The target is an ANTAR domain-containing protein from Nonomuraea, possibly just one domain of it. Its binding site is mostly a β-sheet face, where hydrophobic L17, V19, F50, L57 and V61 lie alongside Y63 and the charged D52, R54 and R97.

Target sequence: MTRLPAGSENLTMYCVLIVVDTPGRRVSGARLRAALTDSAAGNDRTEHIFMDVRDGLLALVLYLRAADLDVARLKAEQLCRRAMAVATPPDALWMIRSTTVL

Starting minibinder sequence: MSLREEIEEEFEEAIEILEEGGQFDKVFTDSSGKKYTIREFFKSMGLDLNAEKLRELFKKAEENGDIEKAWAIVAFVRHLLSMKSPVSFRN

The predicted pose of the binder on its target:
């Protein structure tokens, strides 16, 4: 299966750091990693995912390709939100507190 | 101990290991057999990273009272220490 047009954009690899506030909850790292991998498969051009988890906070290091920094930030946050929605119950409270493109 | 103090201790512990271990200059081999270092990988992304730059980023986050960003930097250093496999740009 082939996607056209390949090479019509100049994509740059970005490293994005995201912190998610998860008050009163320790998010399952295994579930979140699986959700991130599934959400990133082939669509968001995510290359690698790292996670560090503690009670009430989690941090993600994402590598993804995008046309520019603003798109990279948007893609990273969208990926994070999709993964959190899958990895947590519908009534879980969480929010992105920090997004840093290196 | 406060969250801020915990994050500071975690950062110092991780960054010292990264510096003493020469992590930026360890050689990795990607899936195509090409050798690179973490320094070269980030340089290819336009980032000239080293322990001094990471300390500056952490200090700036602390000065701004941005605890979440400070912890994100700790997580990033831990990520660098955990890199055992090549980071692949393609597959």
């Amino acid at each position: 299966m082939t996607r056209l047009p390949a090479g019509s954009e100049n994509l740059t690899m970005y490293c994005v750091l995201i912190v998610v506030d998860t008050p009163g909850r320790r998010v399952s790292g295994a579930r979140l990693r699986a959700a991130l991998t599934d959400s990133a498969a082939g669509n968001d051009r995510t290359e690698h995912i790292f996670m560090d988890v503690r009670d009430g906070l989690l941090a993600l290091v994402l590598y993804l390709r995008a046309a520019d920094l603003d798109v990279a930030r948007l893609k990273a946050e969208q990926l994070c939100r999709r993964a959190m929605a899958v990895a947590t119950p519908p009534d879980a409270l969480w929010m992105i507190r920090s997004t840093t493109v290196l | 101990m406060s969250l801020r103090e915990e994050i500071e201790e975690e950062f110092e512990e991780a960054i010292e290991i990264l510096e003493e271990g020469g992590q930026f200059d360890k050689v990795f081999t990607d899936s195509s057999g090409k050798k690179y270092t973490i320094r070269e990988f980030f340089k290819s992304m336009g980032l000239d990273l080293n322990a001094e730059k990471l300390r500056e980023l952490f200090k700036k986050a602390e000065e701004n009272g941005d605890i979440e960003k400070a912890w994100a930097i700790v997580a990033f250093v831990r990520h660098l220490l955990s890199m055992k496999s090549p980071v692949s740009f393609r597959n």

The 91-residue binder meets this face mainly through helices 2 and 4, with salt bridges from helix 1. All structures and binding effects here are computed rather than measured, and may be mistaken. Every mutation is in the binder and is made on the current lead, initially the starting design.

## Round 1

Is it true that A72G would leave binding unaffected?

Result: No, predicted binding rises. In helix 4, A72 rests against target L17, whereas glycine only grazes L17, V19 and A59. Binder E68 shifts from target V19 to L57. Losing the methyl group may let the helix settle differently, though the contacts offer no clear explanation. A72G is carried forward.

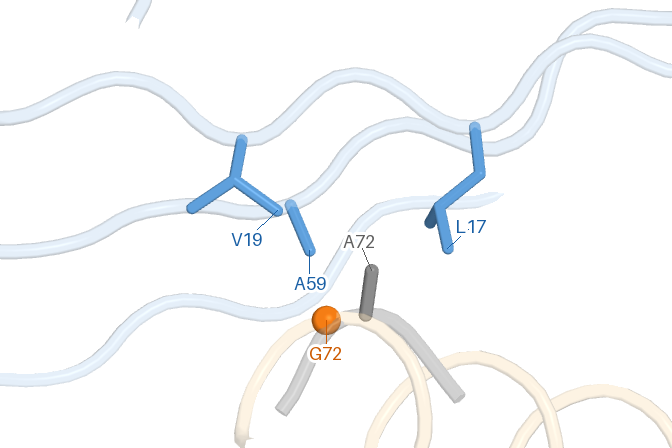
A72G near target L17, V19 and A59, with the old side chain gray, the new one orange and target residues blue. Dashes in these pictures mark polar contacts in a single prediction; a bond that most other predictions lack is treated as absent in the text.

## Round 2

Does F42L/L47Y give the target a stronger partner than the current lead?

Result: No, a far weaker one is predicted. The loop tyrosine at 47 hydrogen-bonds to the backbone of target C15 and L102, but leucine at 42, in helix 2, loses phenylalanine's contact with target Y63. The missing aromatic pairing may outweigh the new bonds. Neither mutation is kept.

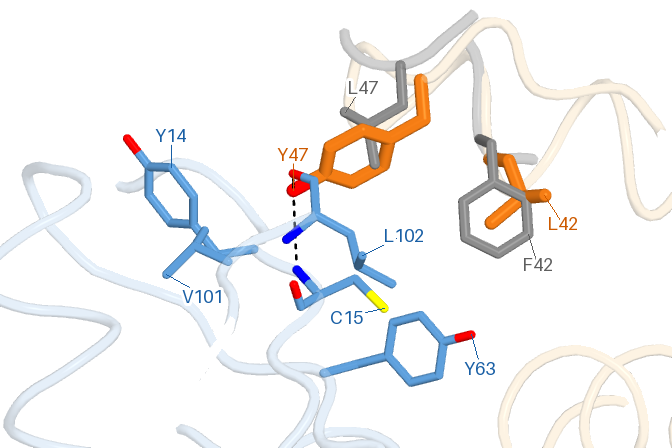
F42L/L47Y with target C15, Y63 and L102.

## Round 3

How does F42T look for binding?

Result: Poor; modelled binding deteriorates sharply, and the lead stays. Threonine, like leucine, fails to hold contact with target Y63. This mutation comes alone, so position 42 clearly matters, probably because a ring can reach and lie against the tyrosine.

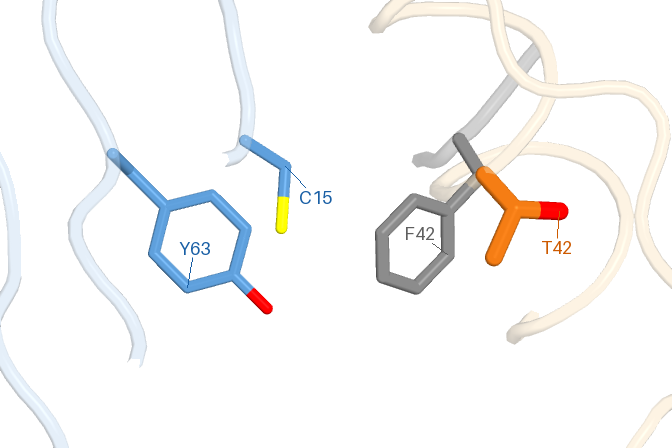
F42T with target C15 and Y63.

## Round 4

Is R90F positive, negative or null for predicted affinity?

Result: Null, most likely. R90, in the C-terminal tail, has no lasting hold on the target, and phenylalanine merely brushes target M13 and E47. It is not adopted.

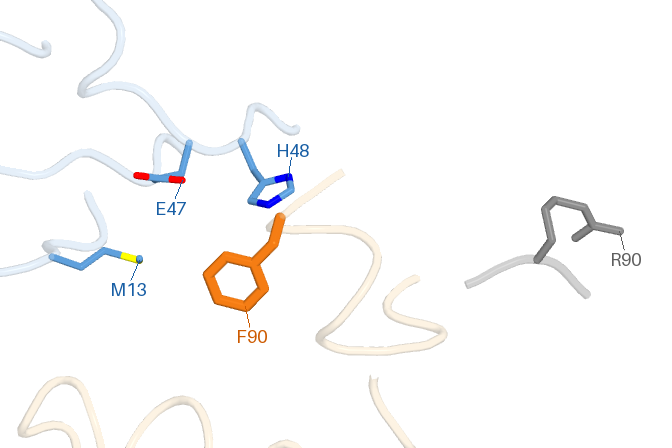
R90F near target M13, E47 and H48, with the old binder laid onto the new pose.

## Round 5

Is binding lost with A51S/W71Y?

Result: No, the prediction is a gain. In helix 4, tyrosine keeps most of tryptophan's contacts along target D52 to A59, trades V53 for V19, and hydrogen-bonds to the side chain and backbone of D52. Binder R78 also reaches target F50. Position 51, in helix 3, stays off the interface, so W71Y is the likelier cause, although it is not tested alone. Both mutations join the lead.

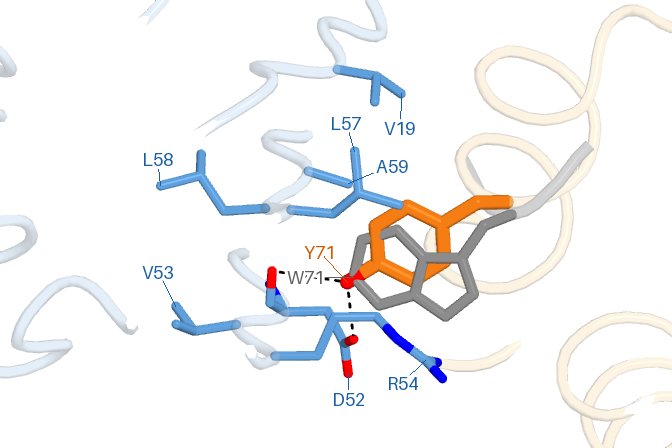
W71Y with target V19, D52, R54, L57 and A59.

## Round 6

Would R90A leave binding as it is?

Result: Yes, essentially unaffected in the prediction. Arginine now skims target R45, E47 and R65, and alanine gives up these apparently unimportant contacts. The lead is unchanged.

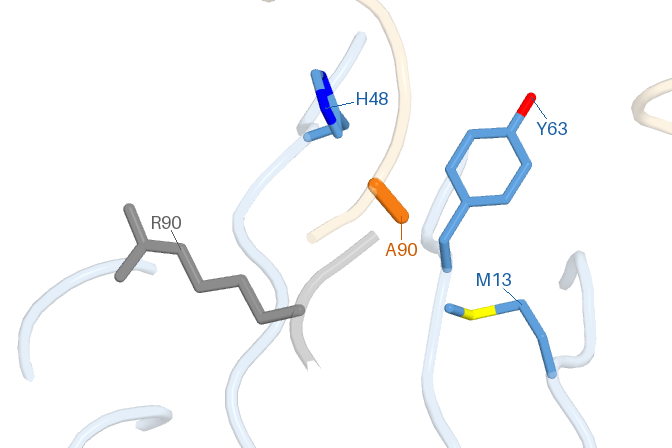
R90A near target M13, H48 and Y63, with the old binder laid onto the new pose.

## Round 7

Does M45W/R78L make a stronger partner?

Result: No, an equivalent one is predicted. Tryptophan in helix 2 covers the same target residues as methionine: M13, Y14, C15 and Y63. Leucine in helix 4 keeps target F50 but drops both arginine's salt bridge to D52 and its closeness to the like-charged R54, effects that may cancel. Binder E6 also loses its bridge to R54. The pair is set aside.

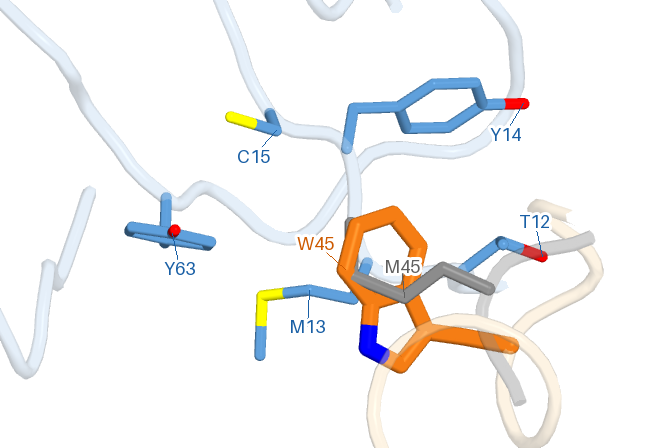
M45W with target M13, Y14, C15 and Y63.

## Round 8

How does R90F look on the current lead?

Result: Unremarkable, with computed binding unchanged. Arginine's faint contacts vanish and phenylalanine finds no stable replacement, suggesting again that this tail position contributes little. The lead stands.

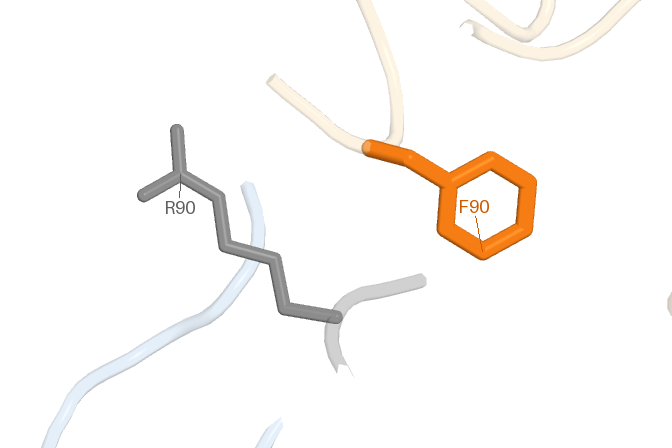
R90F with the old binder laid onto the new pose and no target residue close enough to draw.

## Round 9

How would you rate L47M/K69F/H79R/R90K for affinity?

Result: Most likely strongly negative; the prediction cannot place the binder reliably, so the new contacts are unknown. In the lead, L47 meets target L102 and K69 lightly touches S98 and T100. H79, in helix 4, nestles among target F50, V61 and Y63 and hydrogen-bonds to Y63. A long, charged arginine may suit that largely hydrophobic spot poorly, but no mutation can be singled out. All are discarded.

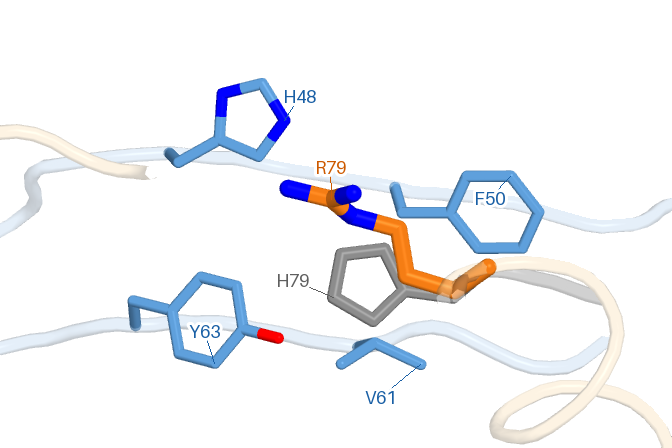
H79R with target H48, F50, V61 and Y63.

## Round 10

Does E6D/L47F/R78N/F89Y cost any binding?

Result: Yes, predicted binding declines. The shorter aspartate in helix 1 loses the salt bridge to target R54, while N78 loses the bridge to D52 and most of its contact with F50. F47 still meets target L102, and the tail's Y89 moves from target M13 to E47 and H48. Round 7 tolerates losing both bridges, so thinner packing may matter here. The lead is retained.

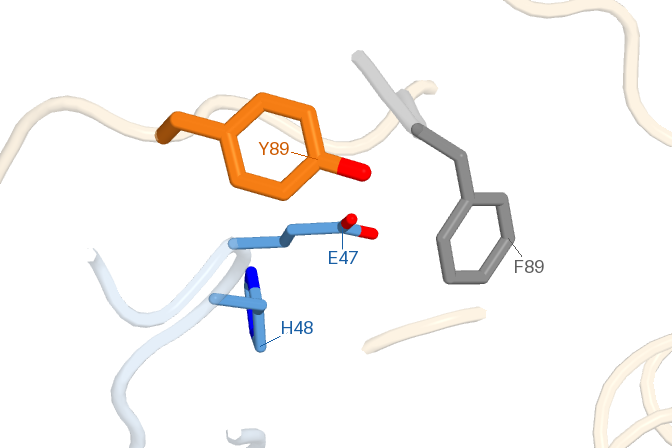
F89Y with target E47 and H48, the old binder laid onto the new pose.

## Round 11

Is it true that Y36M/F42H/E68Y/R90F would make no difference?

Result: No, binding is expected to rise. Histidine keeps a ring against target Y63 and adds a hydrogen bond to it. In helix 4, Y68 retains target V19 and R97 and extends to L57, while neighboring K69 settles against target T100. M36, in a binder strand, is off the interface, and F90 just grazes target H48. H42 and Y68 are plausible contributors, though neither is isolated. All four mutations enter the lead.

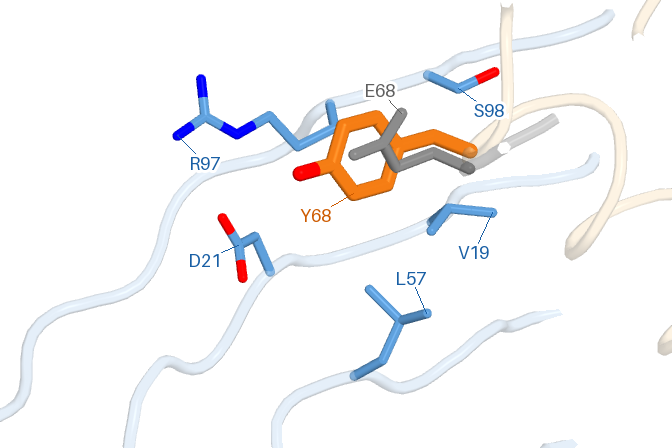
E68Y with target V19, L57 and R97.

## Round 12

Does the reversion G72A give the target a stronger partner?

Result: No, a comparable one in the model. Alanine regains contact with target L17, while binder L3 and K69 slip from target L57 and T100. Glycine's earlier advantage seems to depend on the surrounding sequence. G72 stays.

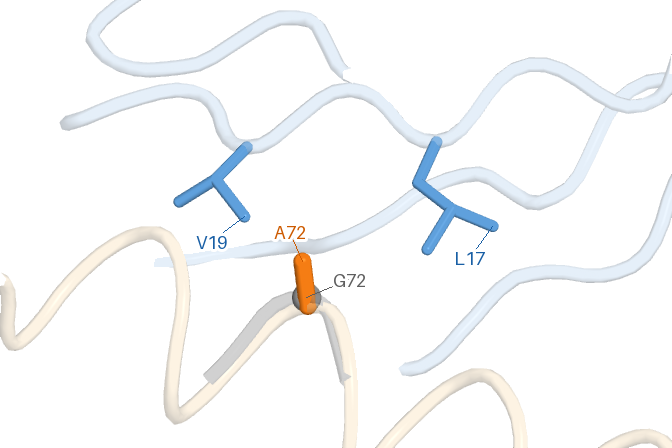
G72A with target L17 and V19.

## Round 13

What is the outlook for G72E?

Result: Unremarkable; predicted binding holds level. Glutamate lies against target L17 and V19 and hydrogen-bonds to S98, T100 and the T99 backbone. There is evidently room for it, but the cost of stripping water from its charge may offset the new bonds. It is not kept.

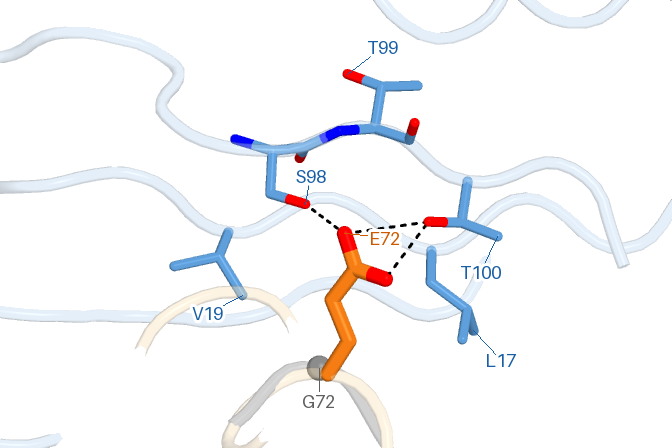
G72E with target L17, V19, S98, T99 and T100.

## Round 14

Is I73L positive, negative or null for computed affinity?

Result: Null, most likely. Both isomers make only glancing contact with target L17 from helix 4. Binder L3 and K69 lose their packing on the target at no evident cost. The lead keeps I73.

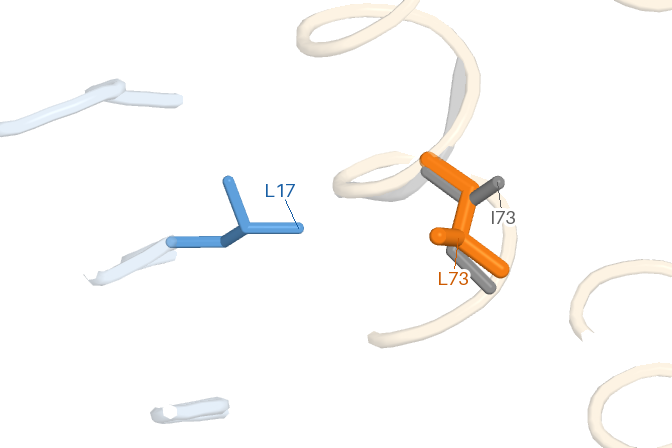
I73L beside target L17.

## Round 15

Is binding lost with S31E?

Result: No, it is predicted to be preserved. Serine in this loop makes no regular contact, while glutamate reaches target E47 and H48. Approaching another acidic residue may cancel any benefit. The lead does not change.

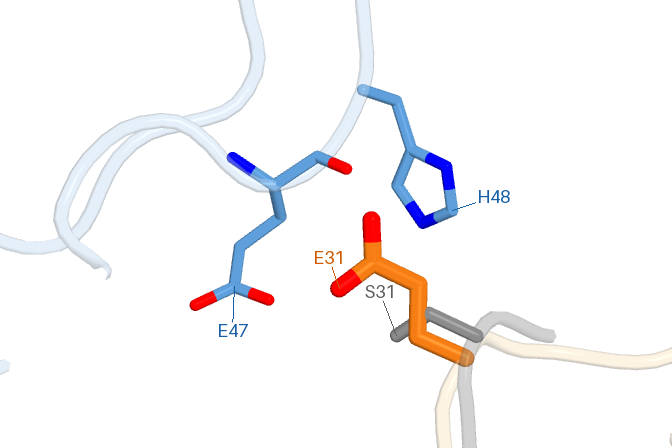
S31E with target E47 and H48.

## Round 16

Would F41N/L47I/Y71R/F90W leave binding unaffected?

Result: No, modelled binding drops. R71 keeps only L57 from tyrosine's broad target patch, loses the hydrogen bonds to D52 and brings positive charge near R54. N41, in helix 2, lets go of target Y63, and I47 has only a slight hold on L102. W90 gains target R65. Losing the rings at 41 and 71 is a likely cause, though their shares are unknown. None is carried forward.

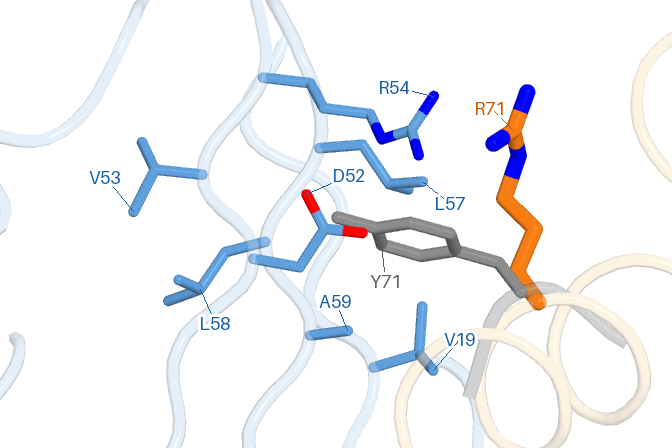
Y71R with target V19, D52, R54 and L57.

## Round 17

Does L3E/Y68E/I73L/R78K make a stronger partner than the current lead?

Result: No, a weaker one is predicted. Glutamates at 3, in helix 1, and at 68 both give up contact with target L57. K78 reproduces arginine's contacts, and I73L is neutral alone. Uncovering the hydrophobic L57 may be responsible, although binder E6 and M45 also lose contacts. The lead remains.

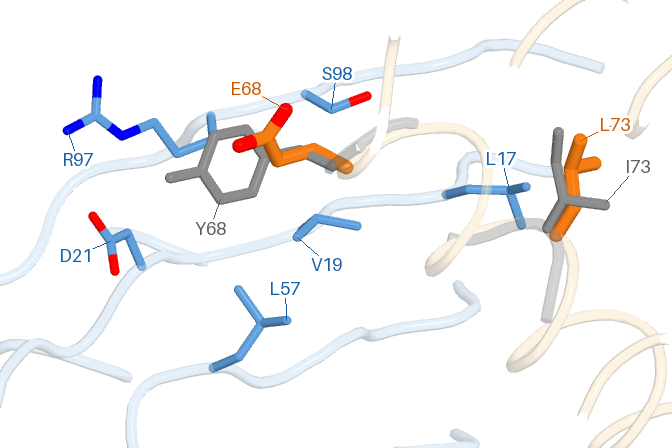
Y68E/I73L with target L17, V19, L57 and R97.

## Round 18

How does A75I/R78Y look for binding?

Result: Unremarkable, with no predicted change. Isoleucine in helix 4 presses against target F50, D52 and A59, which alanine only skims. Y78 keeps F50 but forfeits the D52 salt bridge, and binder E6 and M45 lose contacts. Gains and losses may balance, and the pair is not adopted.

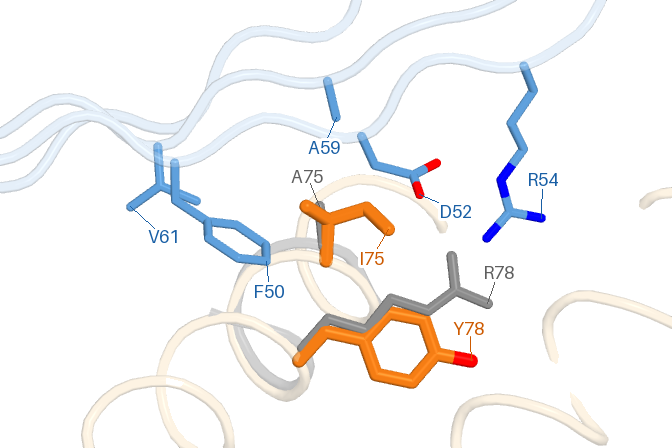
A75I/R78Y with target F50, D52, R54 and A59.

## What the target wants

The best design is the round 11 lead, Y36M/F42H/A51S/E68Y/W71Y/A72G/R90F. It is predicted to bind far better than the start, with a confidently modelled interface.

Final sequence: MSLREEIEEEFEEAIEILEEGGQFDKVFTDSSGKKMTIREFHKSMGLDLNSEKLRELFKKAEENGDIYKAYGIVAFVRHLLSMKSPVSFFN

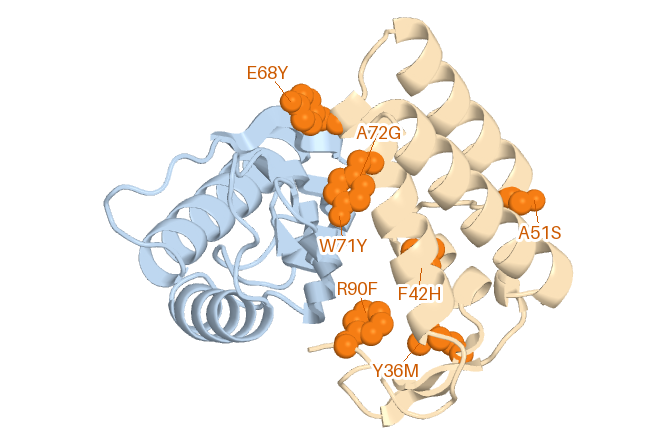
The whole final complex, with the target pale blue, the binder pale orange and side chains that differ from the start shown as orange spheres.

The predictions favor rings around target Y63. The clearest case is binder position 42, where phenylalanine or histidine serves and threonine is very costly. Binder F41 and H79 also meet Y63, and M45 and L47 cover the adjoining target M13 to C15 and L102.

Along helix 4, they favor tyrosine at 71, combining packing with hydrogen bonds to target D52, and tyrosine at 68, across target V19, L57 and R97. Both preferences rest on combined mutations. Binder F76, never varied, covers the sheet's hydrophobic center.

Position 72 accepts glycine, alanine or glutamate in the final design, and mutations at 31, 73 and 90 change little. Position 78 seems to tolerate side chains that maintain contact with target F50, even without a salt bridge.

The predictions argue against removing the ring at 42 and, less certainly, against arginine at 71 or 79 or glutamates replacing the hydrophobic cover on target L57. Extra contacts alone do not guarantee better predicted binding.